User: The target is the dATP/dGTP diphosphohydrolase MazZ domain-containing protein from Tuwongella immobilis.

Target sequence: MSEQIRIKRDFIRSNDGLIEMPKETSGFINAILSVAQFRGSITSEIWGHLHACLLDASWEWSQKTFGSVEYRGPKGPLLHLEKEVREAVQAIGTPELAEELADCQLLIWDAARRAGLGPVELLMEVWKKLQKNQKRHWPKPTTDQPVEHLREDSK

Starting minibinder: MKKKTYEKIKEAVKEDPEINHWFRKMYRVLVAFKDENLSEEEKEFLRKAVDYFEGFLKNFVEPEDAEKLADELREYLFED

Expert: All structures and binding outcomes here are computer predictions, not measurements.

User: Would mutating the binder's arginine 28 to leucine, phenylalanine 33 to alanine and glutamate 42 to leucine be worthwhile?

Expert: No, predicted binding falls sharply. Originally, Arg28 rests against target His49, Phe33 against target Val35 and Ile46, and Glu42 forms a salt bridge with target Arg39. The mutant cannot be placed reliably, and no single mutation can be blamed.

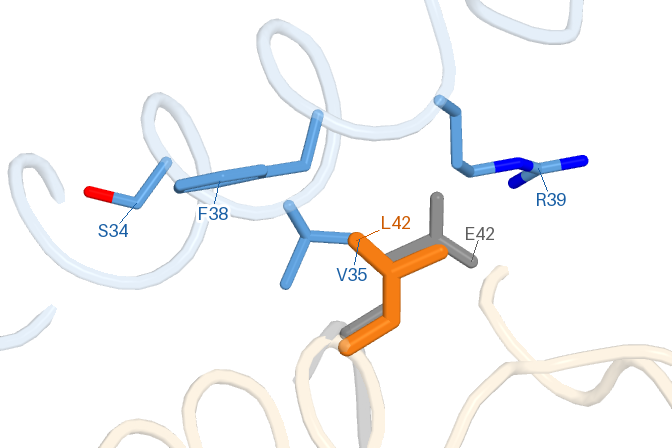
Glutamate 42 to leucine near target Phe38 and Arg39, with the old side chain gray, the new orange and target residues blue. The close-ups each come from a single predicted structure, whose polar contacts are dashed; the description keeps to bonds found in a majority of the models.

User: Does glutamate 36 to leucine weaken the interaction?

Expert: No, the modelled interaction tightens. This loop position trades a salt bridge with target Arg39 for packing against target Thr43, suggesting that a nonpolar side chain suits it better. The mutation is kept.

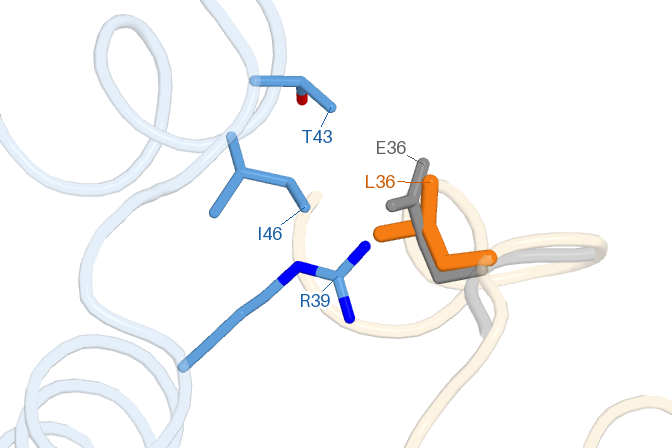
Glutamate 36 to leucine, with target Arg39, Thr43 and Ile46.

User: Would alanine 32 to arginine help or hurt the best design so far?

Expert: It is predicted to hurt, so alanine stays. From helix 2, alanine nestles against target Glu45 and Ile46, whereas arginine only grazes target His49. The site probably lacks room for a long side chain.

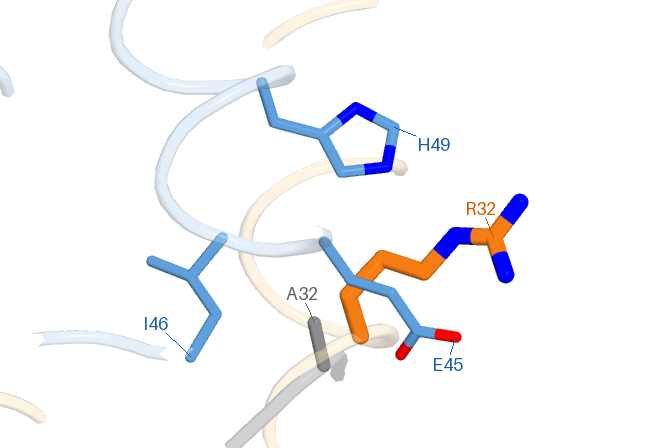
Alanine 32 to arginine, with target Glu45, Ile46 and His49.

User: Is binding preserved, improved or reduced following alanine 12 to glycine, glutamate 41 to alanine and glutamate 42 to arginine?

Expert: Greatly reduced in the prediction, so all are dropped. Ala12 normally meets target Ile5, and Glu41 target Phe38. Arg42 might repel the target's Arg39, but there is no dependable structure to confirm that.

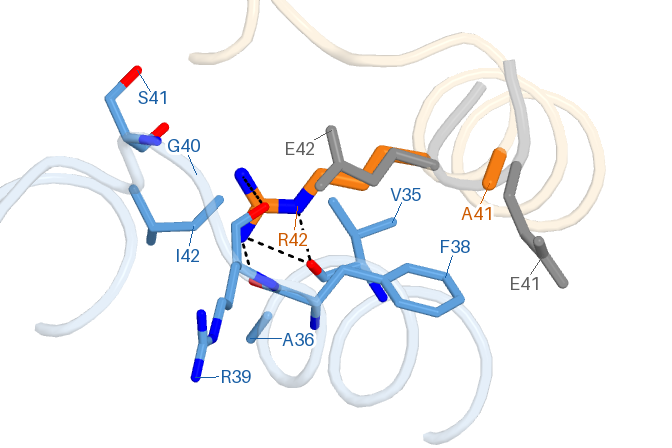
Glutamate 42 to arginine and glutamate 41 to alanine, near target Phe38 and Arg39.

User: Would threonine 5 to serine, leucine 46 to tryptophan and aspartate 65 to glycine be worth keeping?

Expert: No, computed binding declines steeply. Binder position 5 still skims target Ile5, while Gly65 largely loses aspartate's contact there. Trp46, in helix 3, engages target Ile32 and Val35 more than leucine does, but helix 2 contacts shift, perhaps through crowding.

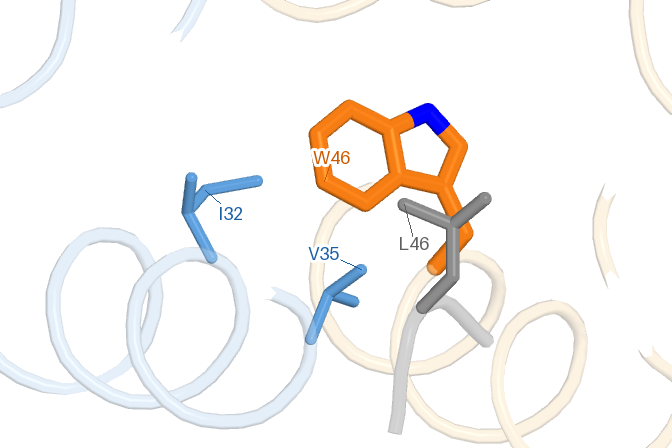
Leucine 46 to tryptophan, with target Ile32 and Val35.

User: Do leucine 46 to glutamine, lysine 48 to arginine and tyrosine 52 to phenylalanine weaken the interaction?

Expert: Yes, the predicted loss is large, and none is kept. Beforehand, Leu46 and Lys48 lightly touch the target, while Tyr52 lies against target Glu24, Gly27 and Phe28. Polar glutamine may suit target Ile32 and Val35 poorly, though the new arrangement is uncertain.

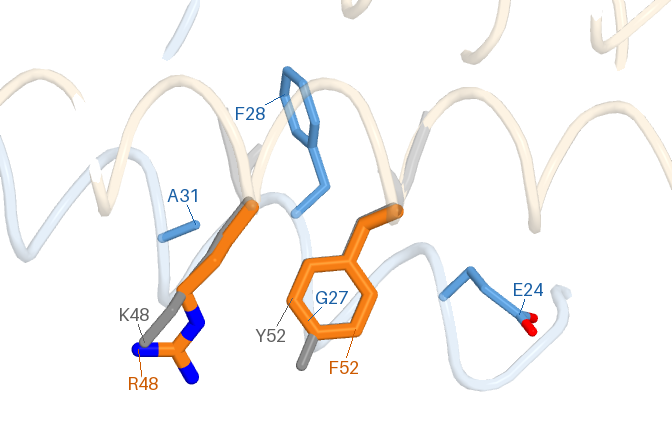
Tyrosine 52 to phenylalanine and lysine 48 to arginine, near target Phe28 and Ala31.

User: Would methionine 26 to lysine and arginine 28 to isoleucine help or hurt?

Expert: They are expected to hurt, so both are discarded. Ile28 retains contact with target His49. Lys26 gains a hydrogen bond to target Thr25 but brings charge against target Phe28, which may prefer nonpolar methionine.

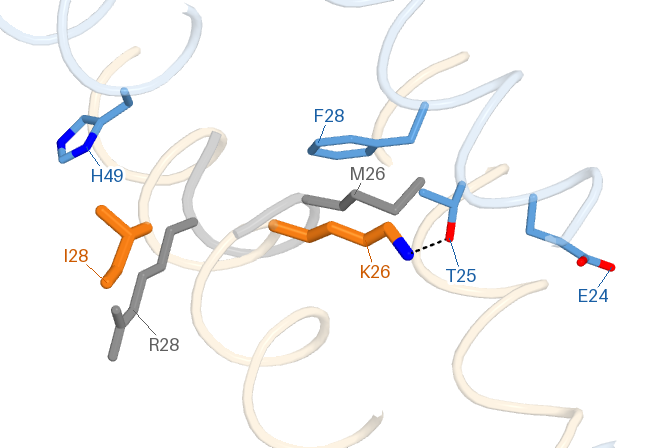
Methionine 26 to lysine and arginine 28 to isoleucine, with target Thr25, Phe28 and His49.

User: How does binding fare after alanine 12 to valine and leucine 38 to phenylalanine?

Expert: Predicted binding is reduced, and neither stays. Val12 reaches target Ile7 as well as Ile5, but the new phenylalanine mostly loses leucine's packing against target Arg39. That loss may outweigh the gain.

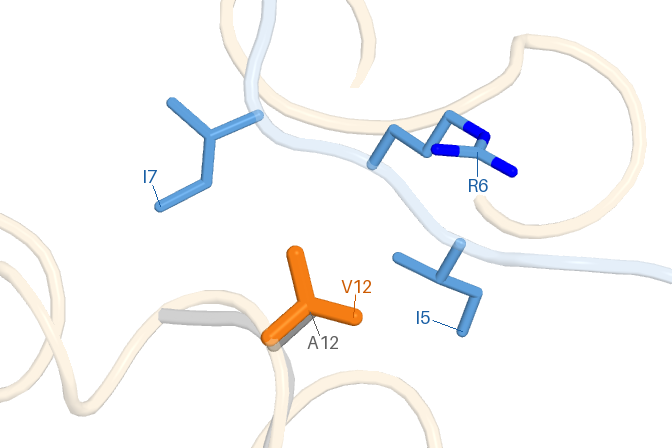
Alanine 12 to valine, with target Ile5, Arg6 and Ile7.

User: Are lysine 4 to proline and glutamate 42 to glutamine worth adopting?

Expert: No, modelled binding drops heavily. Gln42 hydrogen-bonds to the backbone of target Val35, abandoning glutamate's salt bridge and hydrogen bond to target Arg39. Binder Asn37 also loses its bond to that arginine. Position 4 has no stable target contact, but proline could disturb helix 1, so either mutation may contribute.

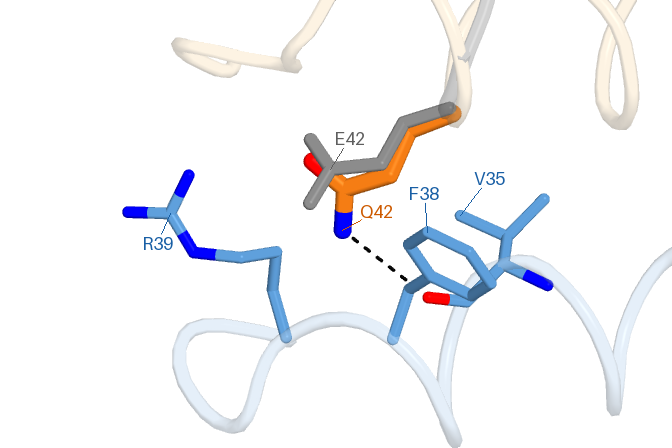
Glutamate 42 to glutamine, with target Val35, Phe38 and Arg39.

User: Does lysine 4 to arginine weaken the interaction?

Expert: No, the predicted interaction is essentially unaffected. Both side chains are positive, and neither consistently reaches the target. The best design so far retains lysine.

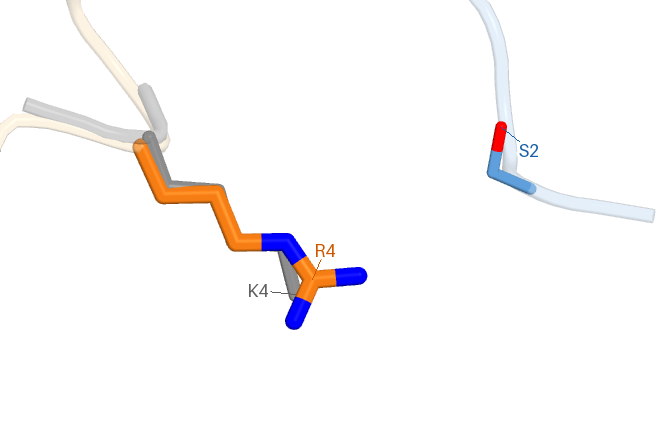
Lysine 4 to arginine, with target Ser2.

User: Would aspartate 16 to glutamate and tyrosine 52 to asparagine help or hurt?

Expert: They help predicted binding, and both carry forward. In the preceding best design, loop residue Asp16 only brushes target Ile7 and Ile19. Glu16 packs against both and target Phe11, and forms salt bridges with target Arg9 and Arg13. Asn52 keeps tyrosine's partners. Glutamate's longer reach is a plausible explanation, though it is not tested alone.

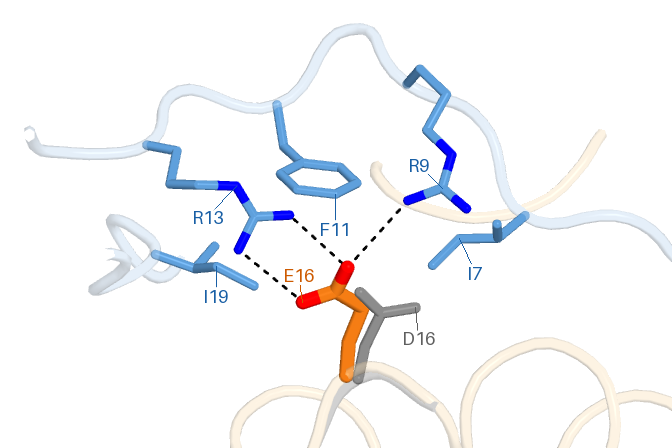
Aspartate 16 to glutamate, with target Arg9, Phe11 and Arg13.

User: Is binding preserved, improved or reduced following alanine 12 to valine, methionine 26 to tyrosine and glycine 55 to histidine?

Expert: Computed binding is much reduced, so none is retained. Val12 adds target Ile7, Tyr26 hydrogen-bonds to target Thr25, and His55 settles against target Glu24. However, binder Trp22, Lys25 and Phe56 lose some packing, so the added bulk may spoil the surrounding fit.

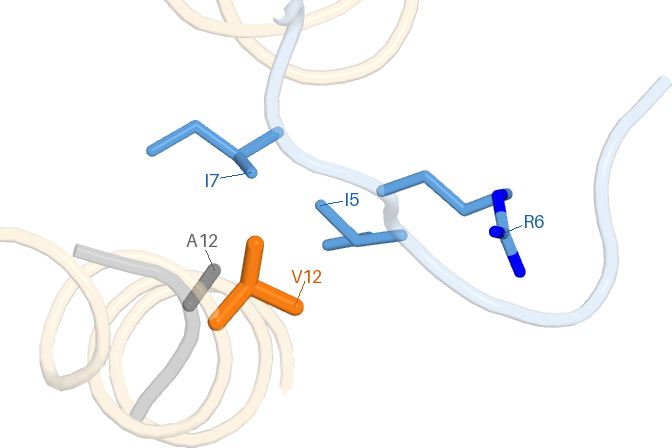
Alanine 12 to valine, beside target Ile5, Arg6 and Ile7.

User: Would valine 29 to isoleucine, asparagine 37 to glutamate and proline 63 to aspartate be worth keeping?

Expert: Yes, predicted binding improves, and all three stay. Binder Ile29 offers more nonpolar surface to valine's partners, target Phe28, Ile32 and His49. Glu37 preserves the backbone hydrogen bond to target Arg39. In helix 4, Asp63 forms a salt bridge with target Lys8, where proline has no lasting contact. Their contributions cannot be separated.

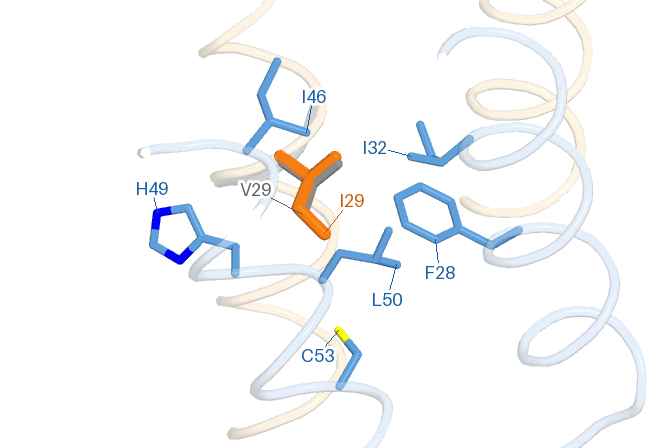
Valine 29 to isoleucine, with target Phe28, Ile32 and His49.

User: Do glutamate 16 to glutamine, glutamate 41 to glutamine and phenylalanine 45 to glutamate weaken the interaction?

Expert: No, modelled binding barely changes, and they are not adopted. Gln16 loses target Phe11 and the Arg13 salt bridge, while Gln41 still meets target Phe38. Glu45 keeps phenylalanine's partners and adds a hydrogen bond to target Ser34, possibly offsetting the losses.

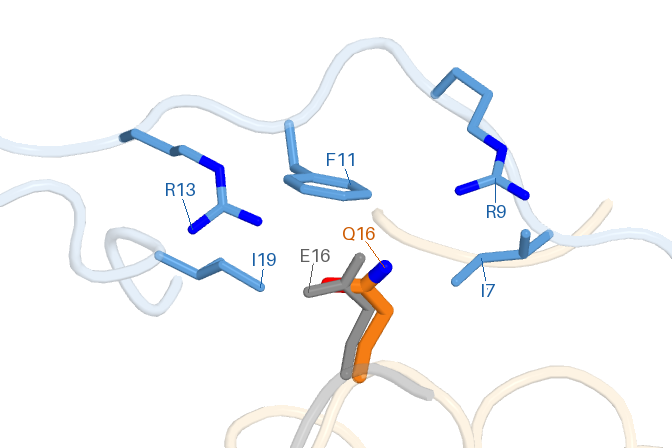
Glutamate 16 to glutamine, with target Ile7, Phe11 and Arg13.

User: Would histidine 21 to arginine and alanine 32 to glycine help or hurt?

Expert: They are predicted to help, and both join the best design so far. His21 hardly reaches target Asp56, whereas the longer, positive arginine forms a salt bridge with it. Gly32 gives up most of alanine's contact with target Glu45 and Ile46. The bridge may explain the gain, but neither mutation is isolated.

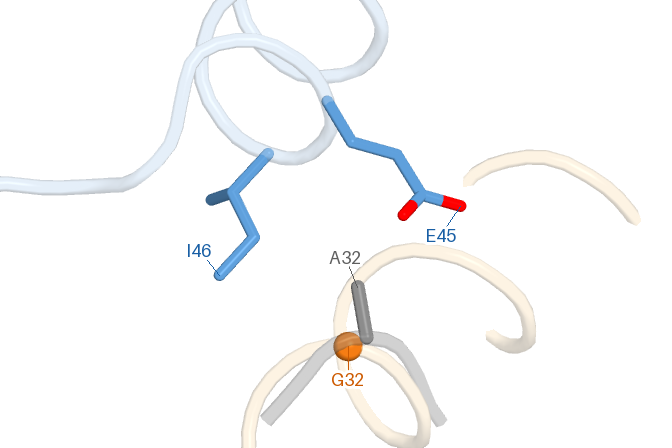
Alanine 32 to glycine, with target Glu45 and Ile46.

User: Is binding preserved, improved or reduced following phenylalanine 60 to tyrosine?

Expert: Predicted binding is preserved. Either ring lies against target Phe11 and Pro22, and the backbone hydrogen bond with target Lys8 persists. The hydroxyl seems to add little, and phenylalanine stays.

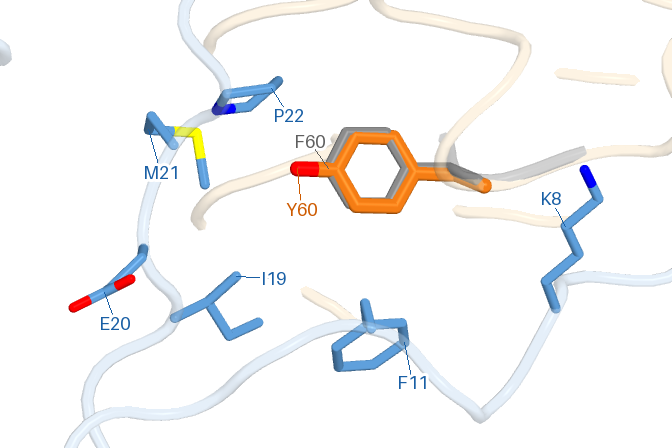
Phenylalanine 60 to tyrosine, with target Lys8, Phe11 and Pro22.

User: Are lysine 25 to valine, phenylalanine 56 to asparagine and phenylalanine 60 to methionine worth adopting?

Expert: No, expected binding is far weaker. Val25 loses the salt bridge to target Asp56. Asn56 swaps packing against target Pro22 and Thr25 for a hydrogen bond to the latter, and Met60 also loses that proline. Removing charge pairing and aromatic packing together probably costs too much.

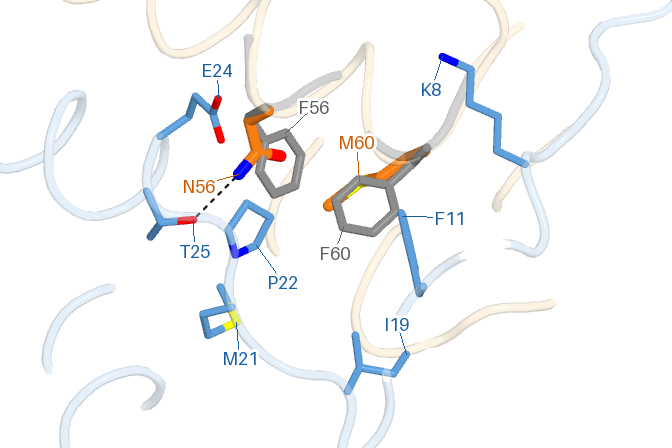
Phenylalanine 60 to methionine and phenylalanine 56 to asparagine, with target Phe11, Pro22 and Thr25.

User: Which design is best overall?

Expert: The one carrying Glu16, Arg21, Ile29, Gly32, Leu36, Glu37, Asn52 and Asp63. It is predicted to bind far better than the start, with a confidently modelled interface.

Final sequence: MKKKTYEKIKEAVKEEPEINRWFRKMYRILVGFKDLELSEEEKEFLRKAVDNFEGFLKNFVEDEDAEKLADELREYLFED

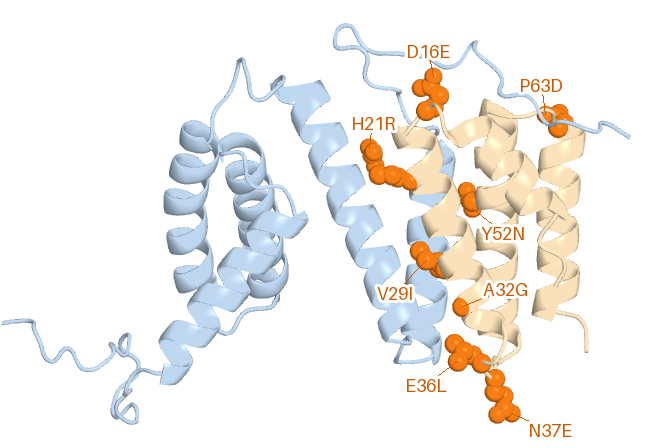
The final complex, with the target pale blue, the binder pale orange and mutated side chains as orange spheres.

User: What does this target want from a binder?

Expert: The predictions favor a nonpolar center, with binder Trp22, Met26, Ile29 and Phe33 against the target's helices. Alongside it, they favor leucine at binder position 36, a small residue at 32, and aromatic rings at 56 and 60 over target Pro22.

Around that center, the best model pairs opposite charges: binder Glu42 with target Arg39, Glu16 with target Arg9 and Arg13, Arg21 and Lys25 with target Asp56, and Asp63 with target Lys8.

The predictions discourage arginine at binder position 32. Less certainly, because these mutations come in groups, they also argue against replacing Glu42, placing lysine or tyrosine at 26, and placing tryptophan or glutamine at 46.